Biochemist: The target is UPF0102 protein SAMN05216586_10440 from Pseudomonadaceae.

Target sequence: MPHPTSRQQLGNLAERMAEQIMCNAGLSCLARNYRCRQGELDLVMRDGDTVVFVEVRYRQQSHWGSAAESVNRAKQHRLIHTAQHYLLNTPRLANQPCRFDVIAAEGDPSNPKSYHWIREAFTC

Starting nanobody sequence: QLQLVESGGGLVQAGGSLRLSCTASGSASIMGWFRQGPGKEREFVAYISRDGRYTYYADSVKGRFTISRDNAKNTLYLQMNSLKSEDTAVYYCAAMGLDNPLKLVWGKGTRVTVSS

Structural biologist: Every structure and outcome here comes from computed predictions, not measurements.

Biochemist: The first nanobody mutation is L104A. The starting design has no reliable placement on the target, so Leu104 has no assignable partners. Would the mutant be expected to bind less well?

Structural biologist: Yes, its predicted binding is weaker. The mutant has no reliable placement either, so contacts cannot explain the difference. The start remains our working design.

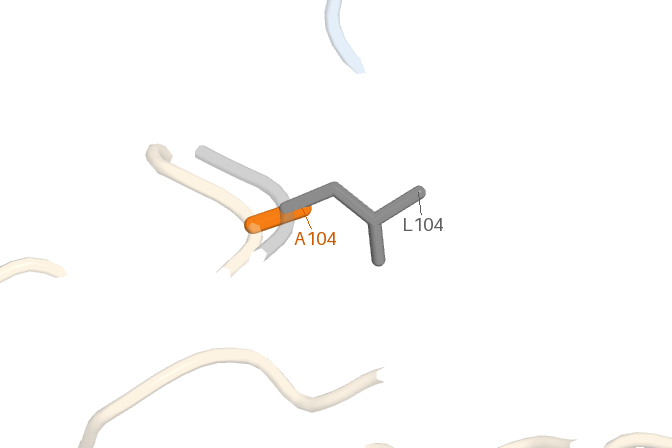
L104A with the old binder overlaid on the new pose, old side chain gray and new orange; target residues, otherwise blue, are too distant to draw. Only one of the repeated predictions is pictured each time, with dashes for its possible hydrogen bonds; some don't hold up in repeat predictions, and the text doesn't count them.

Biochemist: The nanobody's Ile30 likewise has no defined partners. Is I30V expected to enhance or reduce affinity?

Structural biologist: It is expected to enhance it greatly. A well-defined complex emerges, with Val30 against Gln84 and Leu88 on a target helix. The smaller side chain may fit there more easily. I30V is carried forward.

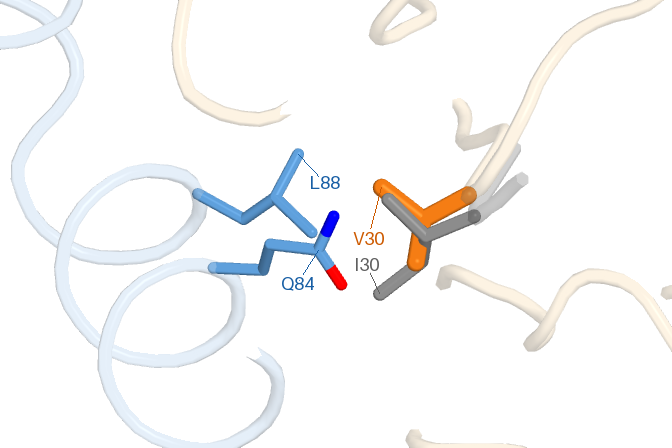
I30V beside target Gln84 and Leu88.

Biochemist: Binder Thr55 makes a backbone hydrogen bond to Arg37 in a target loop. Where does T55I land relative to the working design?

Structural biologist: Above it in the predictions, so it stays. Ile55 keeps that bond, and neighbouring Tyr56 now rests against target Gln38. Isoleucine favors an extended backbone, which may help align this stretch with the loop.

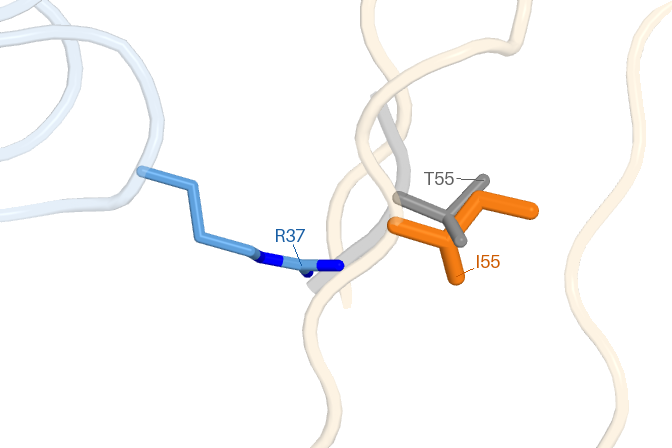
T55I beside target Arg37.

Biochemist: Binder Ser29 hydrogen-bonds to target Gln84. Suppose I say S29D would impair recognition. True?

Structural biologist: Not true; recognition is predicted to improve, and S29D is kept. Asp29 bonds to the same glutamine, and its charged carboxylate may be a better acceptor than serine's hydroxyl.

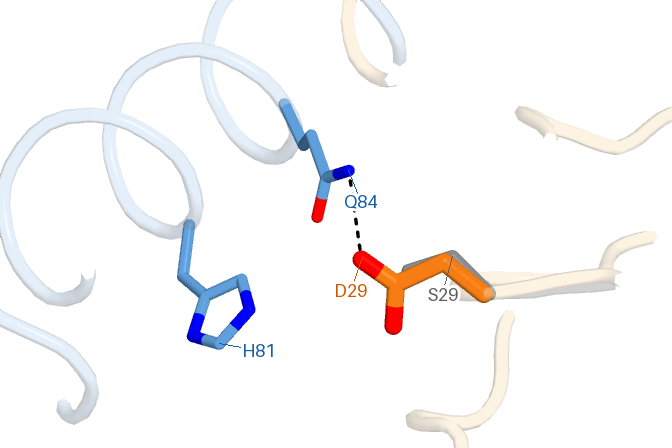
S29D with target His81 and Gln84.

Biochemist: Binder Tyr56 hydrogen-bonds to the target's Arg37 backbone and Gln38, and lies against Gln38 and His85. Does Y56Q help, hurt or make no difference?

Structural biologist: It is predicted to hurt. Gln56 makes only a hydrogen bond to target His85, and binder Ile55 loses its backbone bond. The ring probably both fills space and positions the hydroxyl at the target loop.

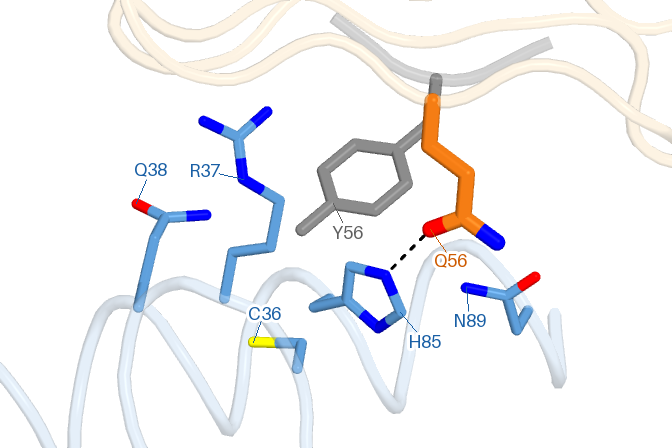
Y56Q with target Cys36, Arg37, Gln38, His85 and Asn89.

Biochemist: Binder Val30 sits against target Gln84 and Leu88. Does V30E undermine what the working design does well?

Structural biologist: Yes, severely, according to the prediction. The nanobody no longer settles into a credible position. Glutamate is longer and charged, probably a poor match for the target's nonpolar Leu88. Valine stays.

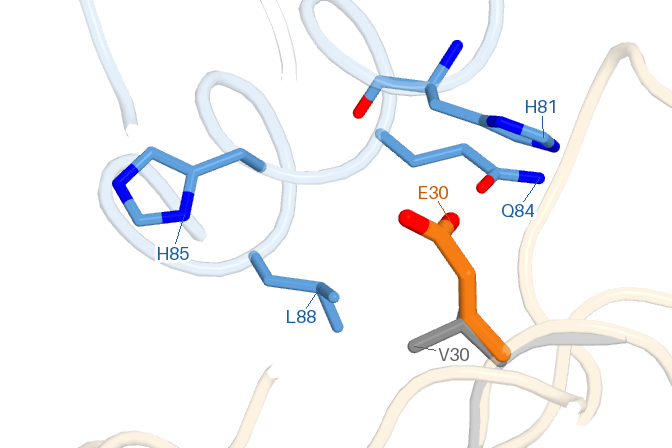
V30E overlaid on the earlier pose, with target His81, Gln84, His85 and Leu88.

Biochemist: Binder Asp29 bonds to target Gln84, while binder Tyr47 hydrogen-bonds to target Gln38 and His85 and leans on His85 and Leu88. Would D29R/Y47H be expected to bind less well than the working design?

Structural biologist: Yes, its predicted binding is much weaker, with no dependable docking arrangement. Reversing the charge at 29 or shrinking the ring at 47 could be responsible, but this mutant cannot separate them.

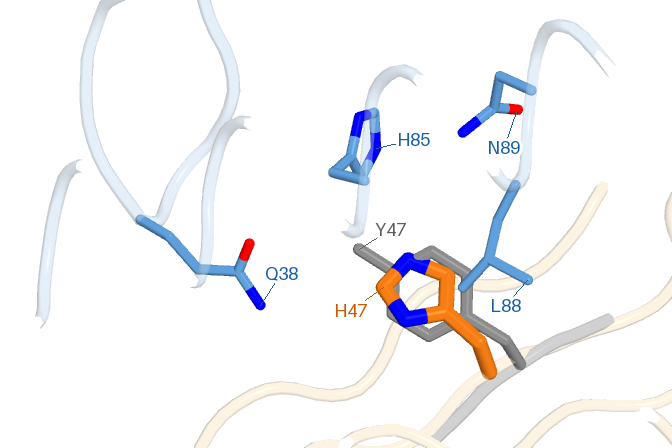
Y47H with target Gln38, His85, Leu88 and Asn89.

Biochemist: Binder Tyr54 lies against Arg37 and Gln38 in the target loop. Is Y54N expected to raise or lower affinity?

Structural biologist: It is expected to lower it. Asn54 reaches only Gln38, and binder Tyr56 stops packing against that residue. Binder Trp106 gains a hydrogen bond to target Asn95, apparently too little to replace the ring's broad surface.

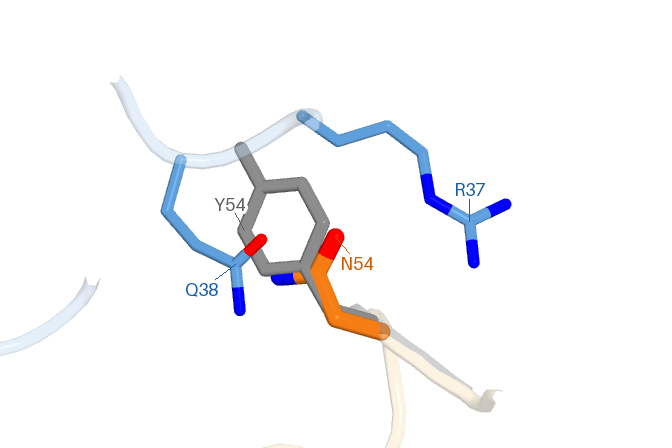
Y54N beside target Arg37 and Gln38.

Biochemist: Binder Leu102 nestles among target Phe53, Ala83, Gln84, Leu87, Cys98, Phe100 and Cys124. Where does L102W land?

Structural biologist: Far below the working design, and no convincing complex is predicted. This largely hydrophobic pocket seems to accommodate leucine but lack room for a rigid indole.

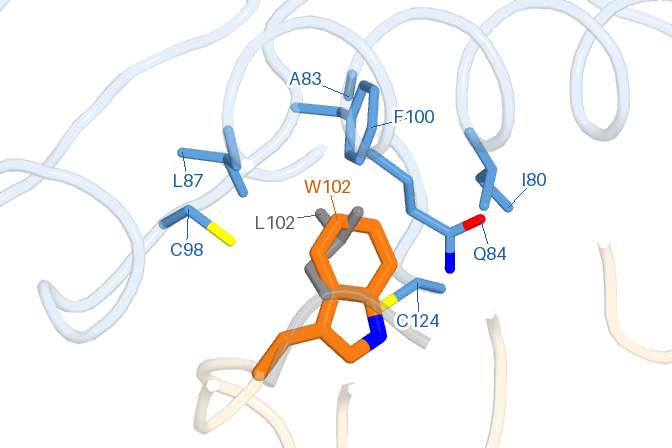
L102W among target Ile80, Ala83, Gln84, Leu87, Cys98, Phe100 and Cys124.

Biochemist: Binder Met96 contacts Gln84 and Leu87 on the target helix. Is it true that M96T would impair recognition?

Structural biologist: True, as modelled. Thr96 only grazes Gln84, and binder Tyr56 loses its hydrogen bond and packing with target Gln38. Short, branched threonine probably lacks methionine's reach.

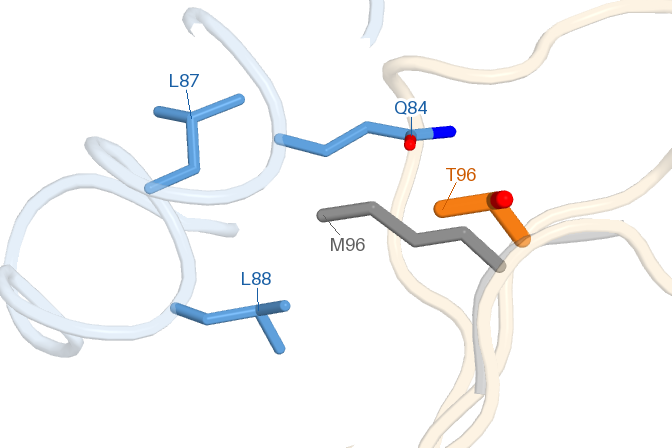
M96T with target Gln84, Leu87 and Leu88.

Biochemist: In the working design, Leu104 rests on target Leu88 and Ala94. How would you rate L104G: helpful, harmful or neutral?

Structural biologist: Very harmful, by prediction, and the nanobody's placement becomes uncertain. Glycine removes the hydrophobic side chain and loosens the backbone, and either could matter. Alanine's earlier setback also suggests that the side chain counts.

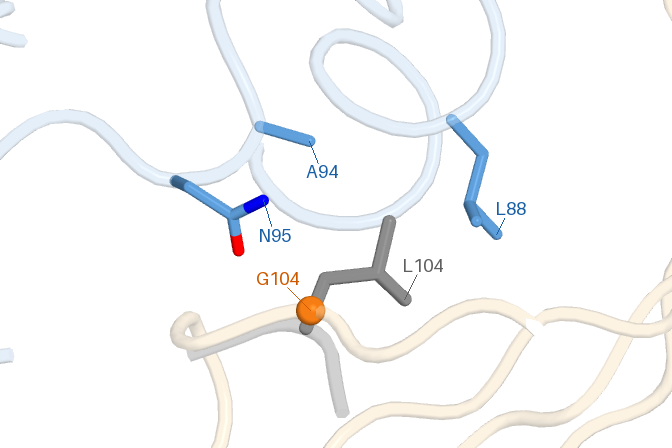
L104G with target Leu88, Ala94 and Asn95.

Biochemist: Binder Pro101 touches target Ile80 and Cys124 and makes a backbone hydrogen bond to Gln84. Does P101S undermine the working design?

Structural biologist: Yes, the predicted loss is large. Ser101 merely brushes target Cys98, and binder Leu102 loses target Ala83, although binder Asn100 and Trp106 pick up target Cys124 and Pro91, respectively. Proline probably supplies nonpolar surface while shaping the loop that presents Leu102.

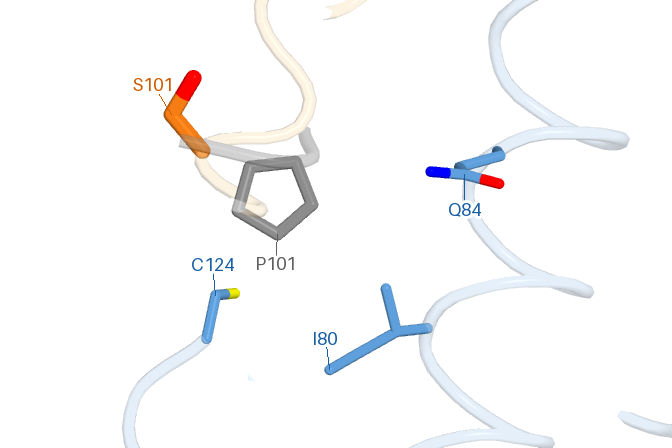
P101S with target Ile80, Gln84 and Cys124.

Biochemist: Back to binder Tyr56, which links the target's Arg37 and Gln38 to its His85. Would Y56L be expected to bind less well?

Structural biologist: Yes, its predicted binding is far weaker. Leu56 only skims target His85 and Asn89, and binder Ile55 again loses its backbone bond. With glutamine also falling short, this site seems to need tyrosine's ring and hydroxyl together.

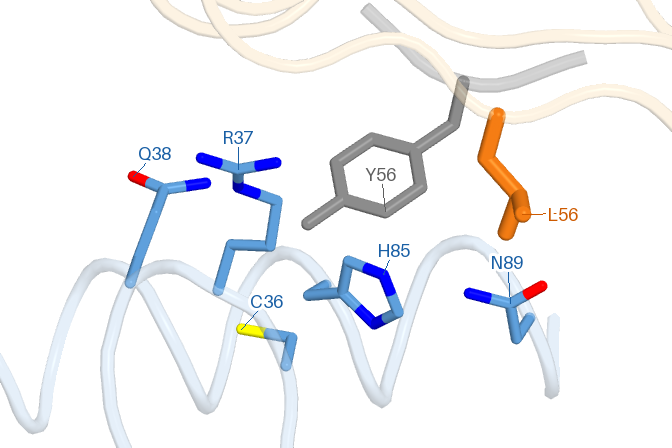
Y56L with target Cys36, Arg37, Gln38, His85 and Asn89.

Biochemist: Binder Asp29 bonds to target Gln84, and binder Val30 touches Gln84 and Leu88. Each grows by one carbon in D29E/V30I. Is that expected to enhance or reduce affinity?

Structural biologist: A sharp reduction is expected. Glu29 loses the hydrogen bond and scarcely meets target His81 and Gln84, while Ile30 keeps valine's partners. Binder Tyr56 lets go of target Gln38, and binder Trp106 meets target Pro91. The extra bulk may shift the nanobody. That fits the earlier preference for valine, but neither mutation can be blamed alone.

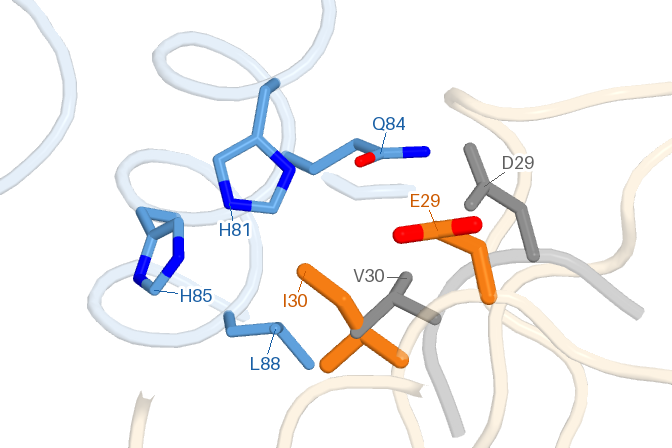
D29E/V30I with target His81, Gln84, His85 and Leu88.

Biochemist: Take binder Pro101 again, with its target partners Ile80, Gln84 and Cys124. Where does P101N fall relative to the working design?

Structural biologist: Below it, as computed. Asn101 makes no lasting contact, though binder Trp106 gains target Pro91. As with serine, a more flexible, polar residue seems unable to stand in for the proline ring.

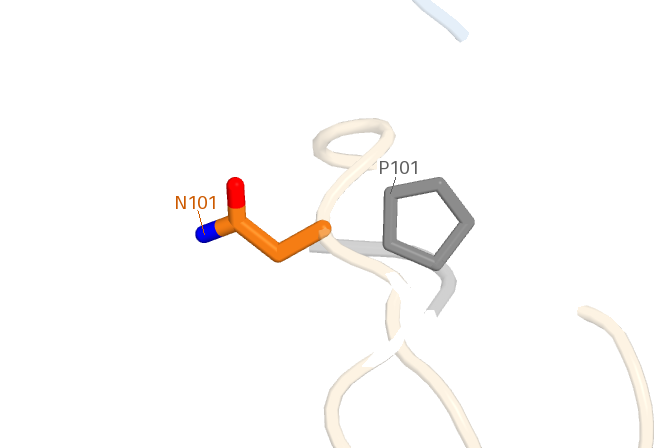
P101N with the old binder overlaid on the new pose and no target residue near enough to draw.

Biochemist: Binder Tyr47 engages target Gln38, His85 and Leu88, whereas binder Gly97 has no consistent target contact. Y47S/G97P would impair recognition: true?

Structural biologist: Not true; predicted recognition improves, and both mutations join the working design. Ser47 only brushes Leu88, and Pro97 has no consistent contact either. Binder Met96 gains target Leu88, while binder Tyr56 stops packing against target Gln38. The contacts do not readily explain the gain. Proline might brace the loop, or serine relieve crowding, but neither is examined alone.

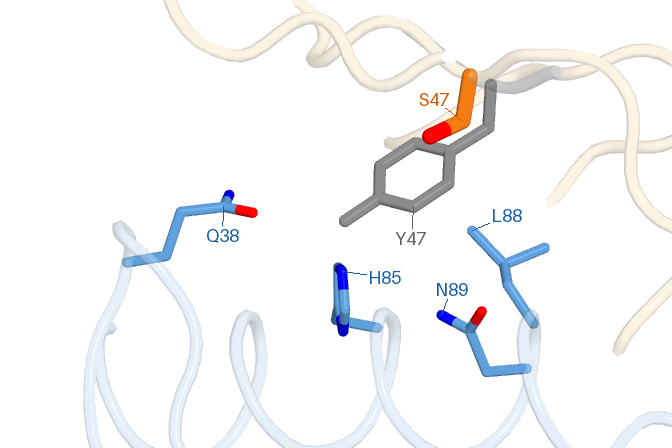
Y47S with target Gln38, His85, Leu88 and Asn89.

Biochemist: Binder Met96 now spans target Gln84, Leu87 and Leu88. Does M96Q help, hurt or change nothing?

Structural biologist: It is predicted to hurt badly, leaving no trustworthy bound arrangement. Glutamine is about as long as methionine but polar. Taken with threonine, that suggests the target's leucines call for both reach and hydrophobicity.

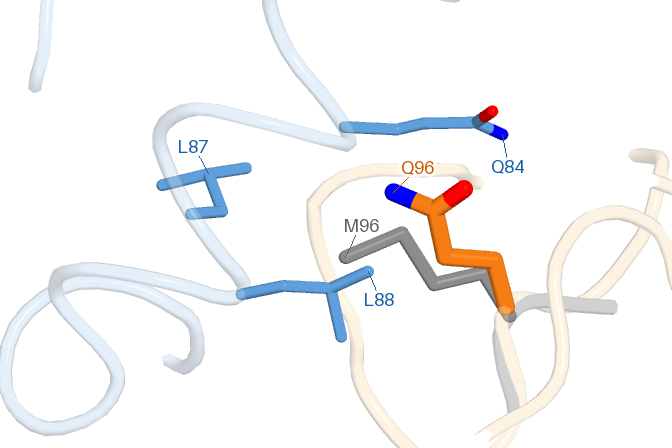
M96Q overlaid on the earlier pose, with target Gln84, Leu87 and Leu88.

Biochemist: Binder Tyr54 still lies against target Arg37 and Gln38. Does Y54D undermine the working design or build on it?

Structural biologist: It undermines it heavily in the prediction. Asp54 touches both residues, but binder Asp29 loses a hydrogen bond that the working design makes to target His81. As with asparagine, losing aromatic surface seems costly, even with a negative charge now beside the arginine.

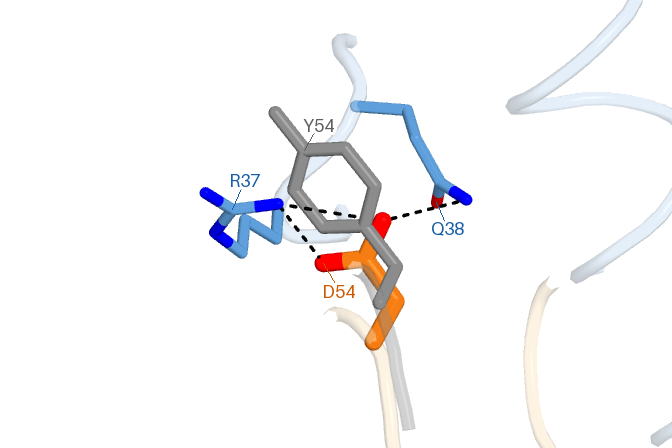
Y54D beside target Arg37 and Gln38.

Biochemist: Which design comes out best overall?

Structural biologist: The one carrying S29D/I30V/Y47S/T55I/G97P. Its interface is confidently modelled, and it is predicted to bind far better than the start.

Its sequence: QLQLVESGGGLVQAGGSLRLSCTASGSADVMGWFRQGPGKEREFVASISRDGRYIYYADSVKGRFTISRDNAKNTLYLQMNSLKSEDTAVYYCAAMPLDNPLKLVWGKGTRVTVSS

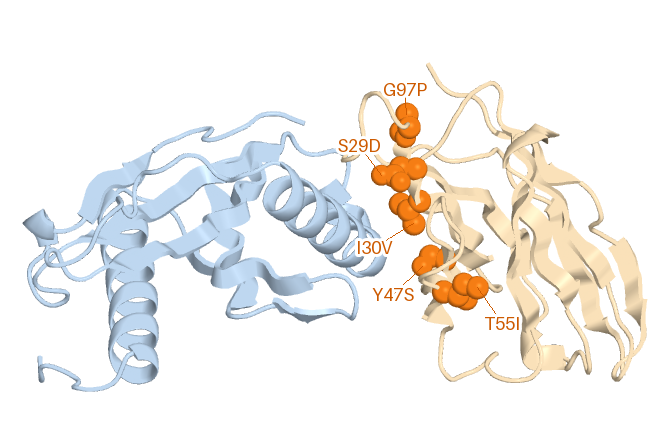
The whole final complex, target pale blue and binder pale orange, with side chains that differ from the start as orange spheres.

Biochemist: So what does this target want from a binder?

Structural biologist: The predictions favor closely fitted nonpolar side chains along the target helix and its neighbouring pocket. Binder Leu102 sits among target Ala83, Leu87, Cys98, Phe100 and Cys124, with the binder's rigid Pro101 alongside. Binder Val30, Phe34, Met96 and Leu104 gather around target Leu88, though Phe34 is never varied.

For polar contacts, they favor a short acceptor, binder Asp29, facing target His81 and Gln84. At the target's Arg37 and Gln38, they favor binder tyrosines at 54 and 56, flanking the backbone bond from Ile55. The binder's Ser47 and Pro97 are supported only as a pair.

On the binder, they argue against extra bulk at 30 or 102, polar replacements at 96 or 101, trimming Leu104, and giving up the aromatic ring at 54 or 56.